A tyrosine on one strand of a bacterial BLUF domain-containing protein marked the site studied here. Around it lay a largely hydrophobic surface of strands, helices and loops, against which a 123-residue nanobody was modelled and then mutated. All structures and effects on binding were computed, and none was measured.

Target sequence: MHHIIYLSLAVKPFTSEQLEKLLAVARRRNTELAITGILFYGNERFLQVLEGEEEAVRAVYASIKRDPRHQNIITYANKPITQRAFTLP

Starting nanobody: QVQLVESGGGLVQAGGSLRLSCAASGASSGILFRTWFRQAPGKEREFVAAVIESIGFTTYLPSVKGRFTISRDNAKNTVYLQMSSLKPEDTAVYYCGGSTDGGYYDINDADYWGQGTQVTVSS

Structure prediction before any mutation:
Amino acid sequence: MHHIIYLSLAVKPFTSEQLEKLLAVARRRNTELAITGILFYGNERFLQVLEGEEEAVRAVYASIKRDPRHQNIITYANKPITQRAFTLP
Amino acid sequence: QVQLVESGGGLVQAGGSLRLSCAASGASSGILFRTWFRQAPGKEREFVAAVIESIGFTTYLPSVKGRFTISRDNAKNTVYLQMSSLKPEDTAVYYCGGSTDGGYYDINDADYWGQGTQVTVSS
Repeated sequence: MHHIIYLSLAVKPFTSEQLEKLLAVARRRNTELAITGILFYGNERFLQVLEGEEEAVRAVYASIKRDPRHQNIITYANKPITQRAFTLP
Repeated sequence: QVQLVESGGGLVQAGGSLRLSCAASGASSGILFRTWFRQAPGKEREFVAAVIESIGFTTYLPSVKGRFTISRDNAKNTVYLQMSSLKPEDTAVYYCGGSTDGGYYDINDADYWGQGTQVTVSS
């Protein structure tokens, strides 16, 4: 079991509609990959926790880092964990 | 079903310190994060600090970073805001918020709110 925590800056402010679409896509992907976590947005910043199998979490994070809708990505954690802290994808 | 009660507010001179407490009771085991907000007269409520309770990750309003510290006492189901180097600009009613839902969160909102505690910083 592995987790990644990161912070990033949105290139442009997200509307509520845009955030709902982002979440819907992310939850589908995360469910398929058995990834759980949490996503915050506010003040043009994202903060996310991703939990799951190391290979899956790393692959998703690589895709997140390539996403042009945000920038200035800071990785706060990228390490093994003993158990999940979140239940929802 | 969840009740949040703030305490520890008061009058303090500039440069002084206060510790605010937010005690959670009721069906509080589902709270994923606790947030401090503040609202000065005639201004909109603003985010101050938050903690993701399960992992201990904290984040702060830039203007208070380094002066304020959010922390949690797991045994008491209580979150604290230690405020130091207080300025008159910190004068506001401070509110505790708690959120229980997973997934997307607006950092500027909460599912449950306390009644607020007044902090007044005199020069």

Residues were numbered sequentially along each chain, without an antibody numbering scheme. At the outset, the nanobody's CDR3 ran along the strand carrying that tyrosine, the target's Tyr41, and formed backbone hydrogen bonds with it, while CDR1 and CDR2 rested on hydrophobic side chains nearby. Each design was built on, and compared with, the best one so far, termed the reference.

The first design carried serine in place of the nanobody's Asn108, a CDR3 residue with no consistent target contact. Predicted affinity decreased, and the variant could not be placed reliably on the target. The contacts offered no explanation.

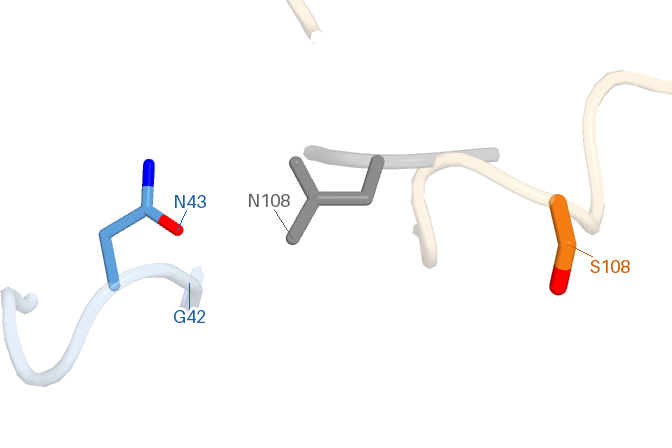
Serine in place of Asn108, overlaid on the earlier pose near target Gly42 and Asn43, with the old side chain gray, the new one orange and target residues blue. The close-ups each come from a single predicted structure, whose polar contacts are dashed; the description keeps to bonds found in a majority of the models.

The next design combined tyrosine in place of Phe33, which lay against the target's Phe40 from CDR1, with arginine in place of Thr100, a CDR3 residue without a lasting contact. Predicted affinity increased, and this design became the reference. Tyr33 stayed on Phe40, and Arg100 found no regular partner. Elsewhere in the nanobody, Leu32 reached the target's Phe86, Asp101 formed a hydrogen bond to Thr87, and Tyr104 exchanged Leu19 for Leu39. The benefit may have come from this resettling of the loops, but neither mutation could be credited alone.

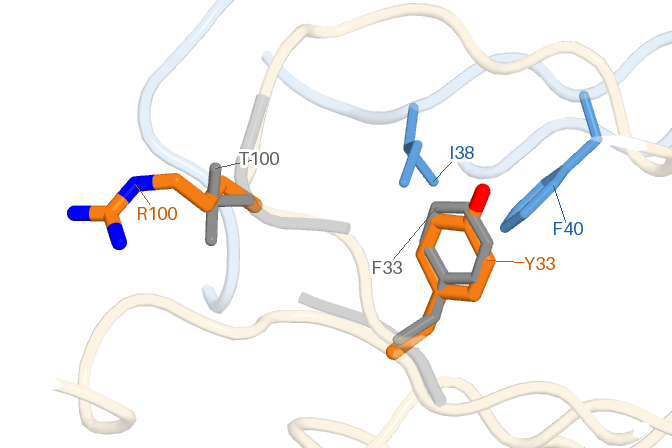
Tyrosine in place of Phe33 and arginine in place of Thr100, with target Ile38 and Phe40.

Tryptophan was then put in place of Tyr104, whose ring sat in CDR3 among the target's Leu23, Leu39 and Tyr41. A large decrease in predicted affinity followed, and no dependable pose emerged. The space between helix and strand probably suited a single ring better than the bulkier indole.

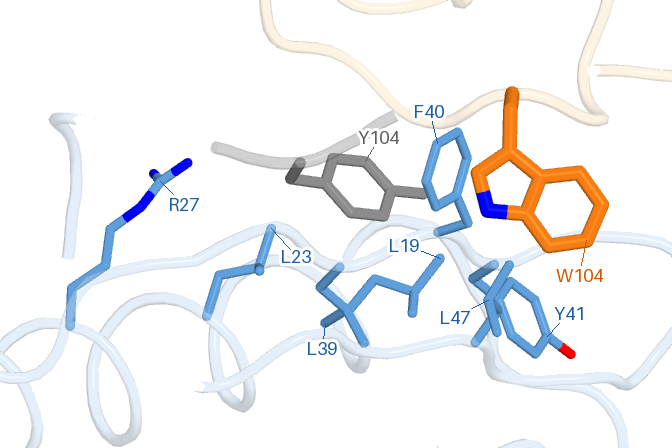
Tryptophan in place of Tyr104, overlaid on the earlier pose among target Leu19, Leu23, Leu39 and Tyr41.

Further along CDR3, isoleucine was tried in place of Asp106, which only grazed the target's Tyr41. Predicted affinity decreased sharply, leaving the binding mode uncertain. So marginal a contact could hardly account for this, and the aspartate may instead have helped to shape the loop.

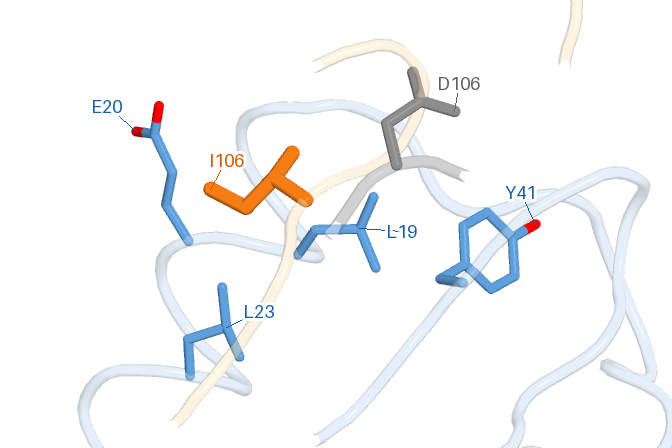
Isoleucine in place of Asp106, with target Leu19, Glu20, Leu23 and Tyr41.

Another CDR3 design had serine in place of Asp101, which hydrogen-bonded to the target's Thr87 and rested against Leu88. The result was a steep decrease in predicted affinity, with no trustworthy model of the complex. Serine, being shorter and uncharged, presumably could not replace the carboxylate's hold on this target loop.

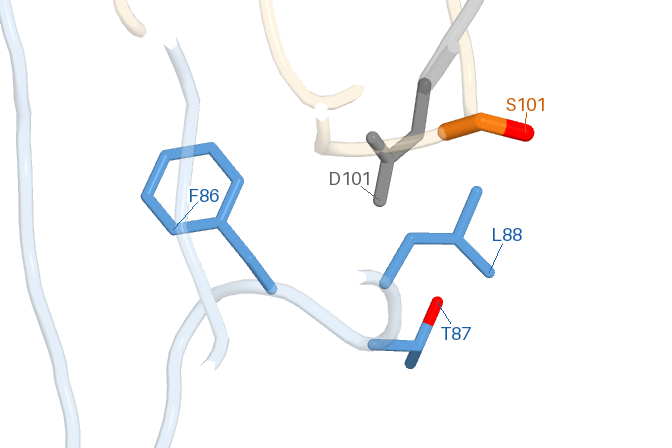
Serine in place of Asp101, with target Phe86, Thr87 and Leu88.

Isoleucine in place of Tyr105 was paired with serine in place of Ile107. In CDR3, Tyr105 had covered the target's Ile38 and Phe40 and bonded through its backbone to Leu39 and Tyr41, while Ile107 had lain against Tyr41 and Gly42 and also bonded to the Tyr41 backbone. Predicted affinity decreased greatly, and the pose was unresolved. The loss of side-chain packing plausibly loosened the backbone pairing, although the two mutations could not be separated.

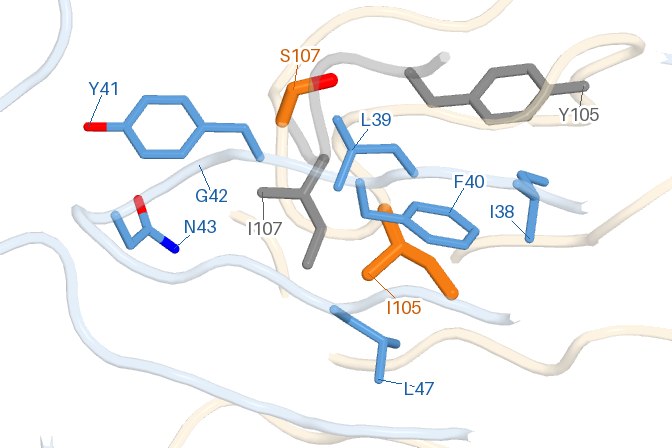
Isoleucine in place of Tyr105 and serine in place of Ile107, overlaid on the earlier pose along target Ile38 to Asn43.

A more conservative mutation put leucine in place of Ile107, the neighbour of the target's Tyr41 and Gly42. For this design, predicted affinity decreased. Leu107 turned to Phe40 and lacked the backbone bond to Tyr41. The nanobody's Gly103 also lost its backbone bond to the target's Leu39, and Leu32 left Phe86, although Tyr104 regained Leu19. Isoleucine's β-branching favors an extended backbone and may have kept CDR3 aligned with the target strand.

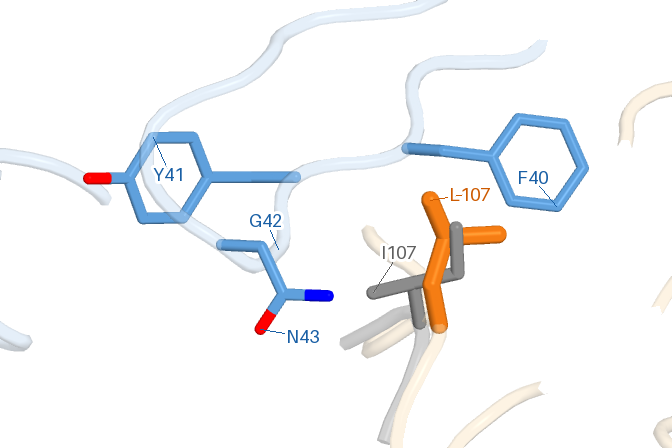
Leucine in place of Ile107, with target Phe40, Tyr41, Gly42 and Asn43.

Leucine was also examined in place of Asp106, at the fringe of the target's Tyr41. The mutation decreased predicted affinity. Leu106 reached the target's helical Leu19 and Leu23, while the nanobody's Tyr33 gained Ile38, Tyr104 gained Ala26, and Gly103 bonded to the Gly37 backbone. However, Tyr104 parted from Tyr41, Tyr105 from Phe40, and Ile55 from Phe86. The new hydrophobic contacts seemed to come at the expense of more valuable aromatic packing.

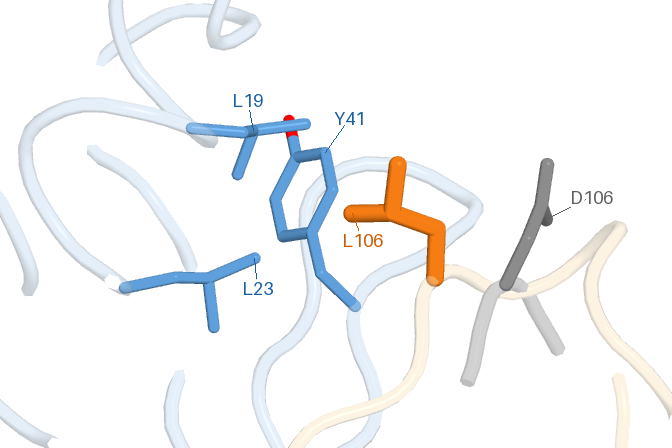
Leucine in place of Asp106, with target Leu19, Leu23 and Tyr41.

With tryptophan in place of the same lightly engaged Asp106, predicted affinity decreased relative to the reference. Trp106 settled on the target's Tyr41, and the nanobody's Tyr33 and Thr59 picked up Ile38 and Leu47, respectively. Yet Tyr104, Tyr105 and Ile55 lost the same partners as with leucine. Isoleucine, leucine and tryptophan had thus all fared worse than aspartate, suggesting that a small polar residue here let the flanking tyrosines sit undisturbed.

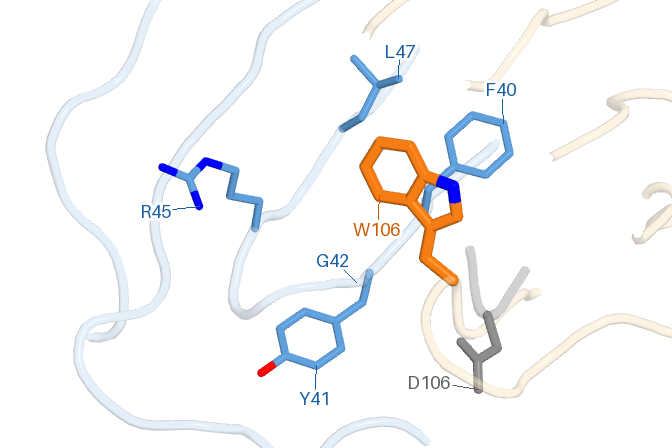
Tryptophan in place of Asp106, with target Phe40, Tyr41, Gly42, Arg45 and Leu47.

The following design joined tyrosine in place of Gly102, whose backbone in CDR3 hydrogen-bonded to the target's Arg27, with glutamate in place of Ile107, which lay along Tyr41 and Gly42. There was a large decrease in predicted affinity, and no convincing pose. A ring could have crowded the glycine's position, or a charge could have disrupted the isoleucine's packing, and either might have sufficed.

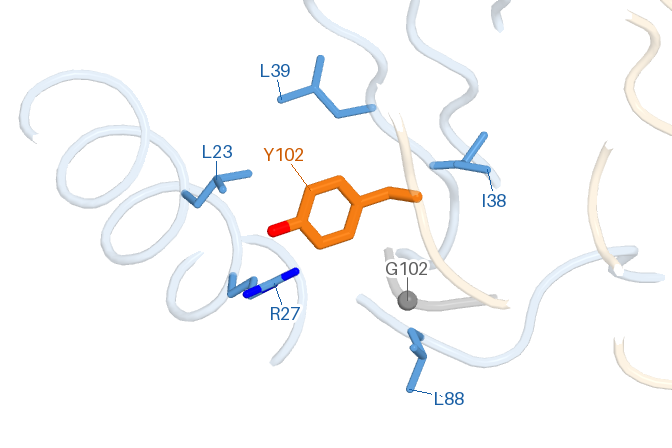
Tyrosine in place of Gly102, overlaid on the earlier pose near target Leu23, Arg27, Leu39 and Leu88.

In CDR2, glutamine was introduced in place of Phe57, which rested on the target's Ile5, Leu47 and Tyr76. Predicted affinity decreased by a wide margin, and the nanobody's position became indeterminate. A flexible polar amide was probably a poor substitute for a flat ring on this hydrophobic face of the sheet.

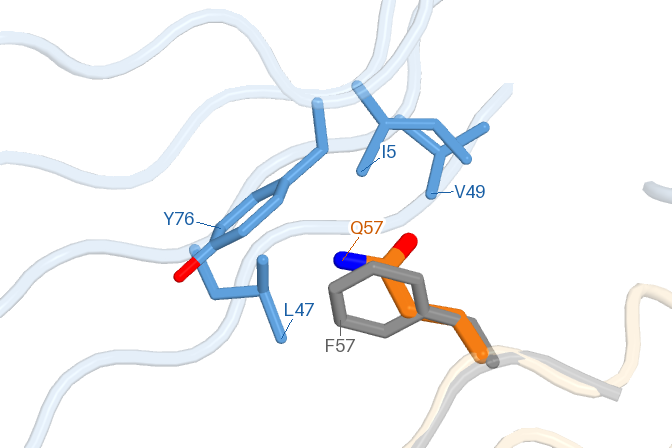
Glutamine in place of Phe57, overlaid on the earlier pose with target Ile5, Leu47, Val49 and Tyr76.

Methionine in place of Phe57, over that same patch, was combined with leucine in place of Gly103, the CDR3 residue bonded backbone to backbone with the target's Leu39. This pair strongly decreased predicted affinity and gave no credible pose. Methionine kept the hydrophobicity but not the ring, and leucine may have obstructed the close approach that glycine allowed. Their separate effects remained unknown.

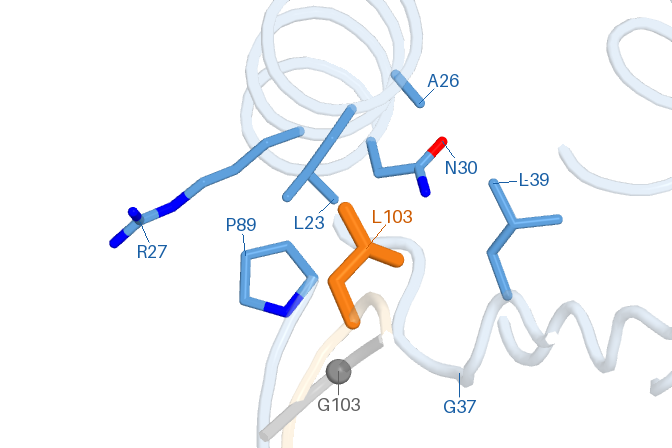
Leucine in place of Gly103, with target Leu23, Ala26, Arg27, Gly37 and Leu39.

A further design restored phenylalanine in place of Tyr33, on the target's Phe40, and added phenylalanine in place of Ser54, a CDR2 residue that brushed Ala85 and Phe86. Predicted affinity decreased substantially, and the complex could not be modelled with confidence. Since Phe33 had been accommodated in the starting design, crowding at position 54 was a plausible cause, though it was not tested alone.

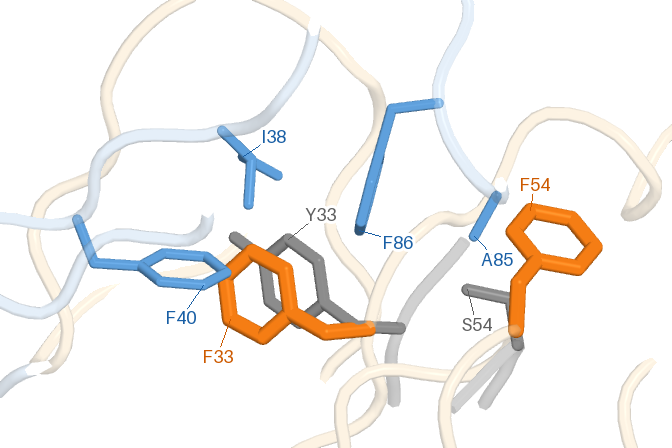
Phenylalanine in place of both Tyr33 and Ser54, with target Ile38, Phe40, Ala85 and Phe86.

Lysine was next placed in CDR3 in place of Tyr105, which covered the target's Ile38 and Phe40 and paired with the backbone of Leu39 and Tyr41. The decrease in predicted affinity was large, and no pose could be trusted. Both designs lacking this tyrosine had now fared badly, consistent with a need for an aromatic ring over the strand.

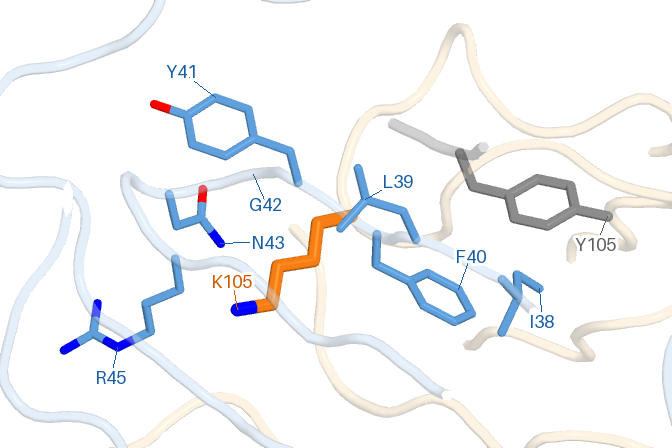
Lysine in place of Tyr105, overlaid on the earlier pose with target Ile38, Leu39, Phe40 and Tyr41.

Near the start of CDR3, isoleucine was tried in place of Ser99, which had no persistent contact with the target. Predicted affinity increased, making this the new reference. Ile99 packed against the target's Phe40, and the nanobody's Gly103 gained a backbone bond to Gly37. Meanwhile, the nanobody's Ile52 left Phe40, Ile55 left Phe86, and Asn108 lost a hydrogen bond it had acquired to Asn43. Nonpolar cover for Phe40, together with longer strand pairing, apparently outweighed those losses.

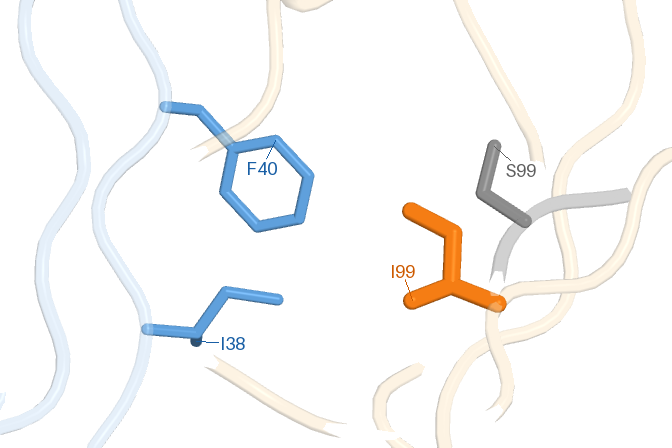
Isoleucine in place of Ser99, with target Ile38 and Phe40.

Phenylalanine was then introduced in place of Ile52, a CDR2 residue lying against the target's Phe86. An increase in predicted affinity followed, and the mutation was kept. Phe52 contacted the target's Phe40, and the nanobody's Asn108 recovered its hydrogen bond to Asn43. The larger ring probably completed a hydrophobic cluster around Phe40.

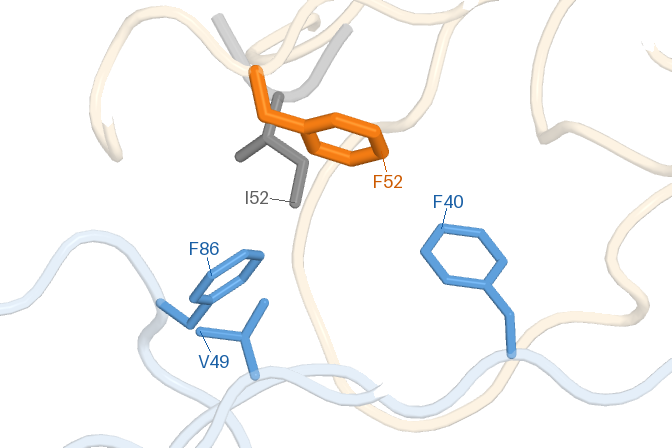
Phenylalanine in place of Ile52, with target Phe40, Val49 and Phe86.

This design was the best overall, carrying Tyr33, Phe52, Ile99 and Arg100. Its predicted affinity was far higher than that of the starting nanobody, although confidence in the modelled interface was only moderate.

Final nanobody: QVQLVESGGGLVQAGGSLRLSCAASGASSGILYRTWFRQAPGKEREFVAAVFESIGFTTYLPSVKGRFTISRDNAKNTVYLQMSSLKPEDTAVYYCGGIRDGGYYDINDADYWGQGTQVTVSS

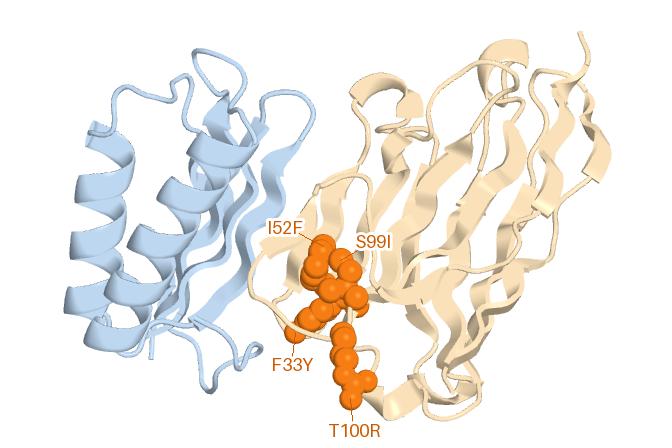
The final complex, with the target pale blue, the nanobody pale orange and side chains that differ from the start as orange spheres.

Taken together, the predictions favored a CDR3 that paired with the target's backbone at Gly37, Leu39 and Tyr41, using glycine at position 103 and β-branched isoleucine at 107. They favored tyrosine at 104, against the target's Leu19, Leu23, Leu39 and Tyr41, and at 105, over Ile38 and Phe40. Further hydrophobic cover for Phe40, from the nanobody's Ile99 and Phe52, increased predicted affinity. In CDR2, the aromatic Phe57 suited the target's Ile5, Leu47 and Tyr76, while the nanobody's Tyr33 and Ile55 covered Phe86. At the margins, the nanobody's Asp101 and Asn108 supplied hydrogen bonds to Thr87 and Asn43, and both were preferred to serine. The predictions disfavored tryptophan at 104, lysine at 105, glutamine at 57, leucine at 107 and hydrophobic replacements for Asp106. Added bulk at 54, 102 or 103 also appeared unfavorable, but was seen only alongside other mutations.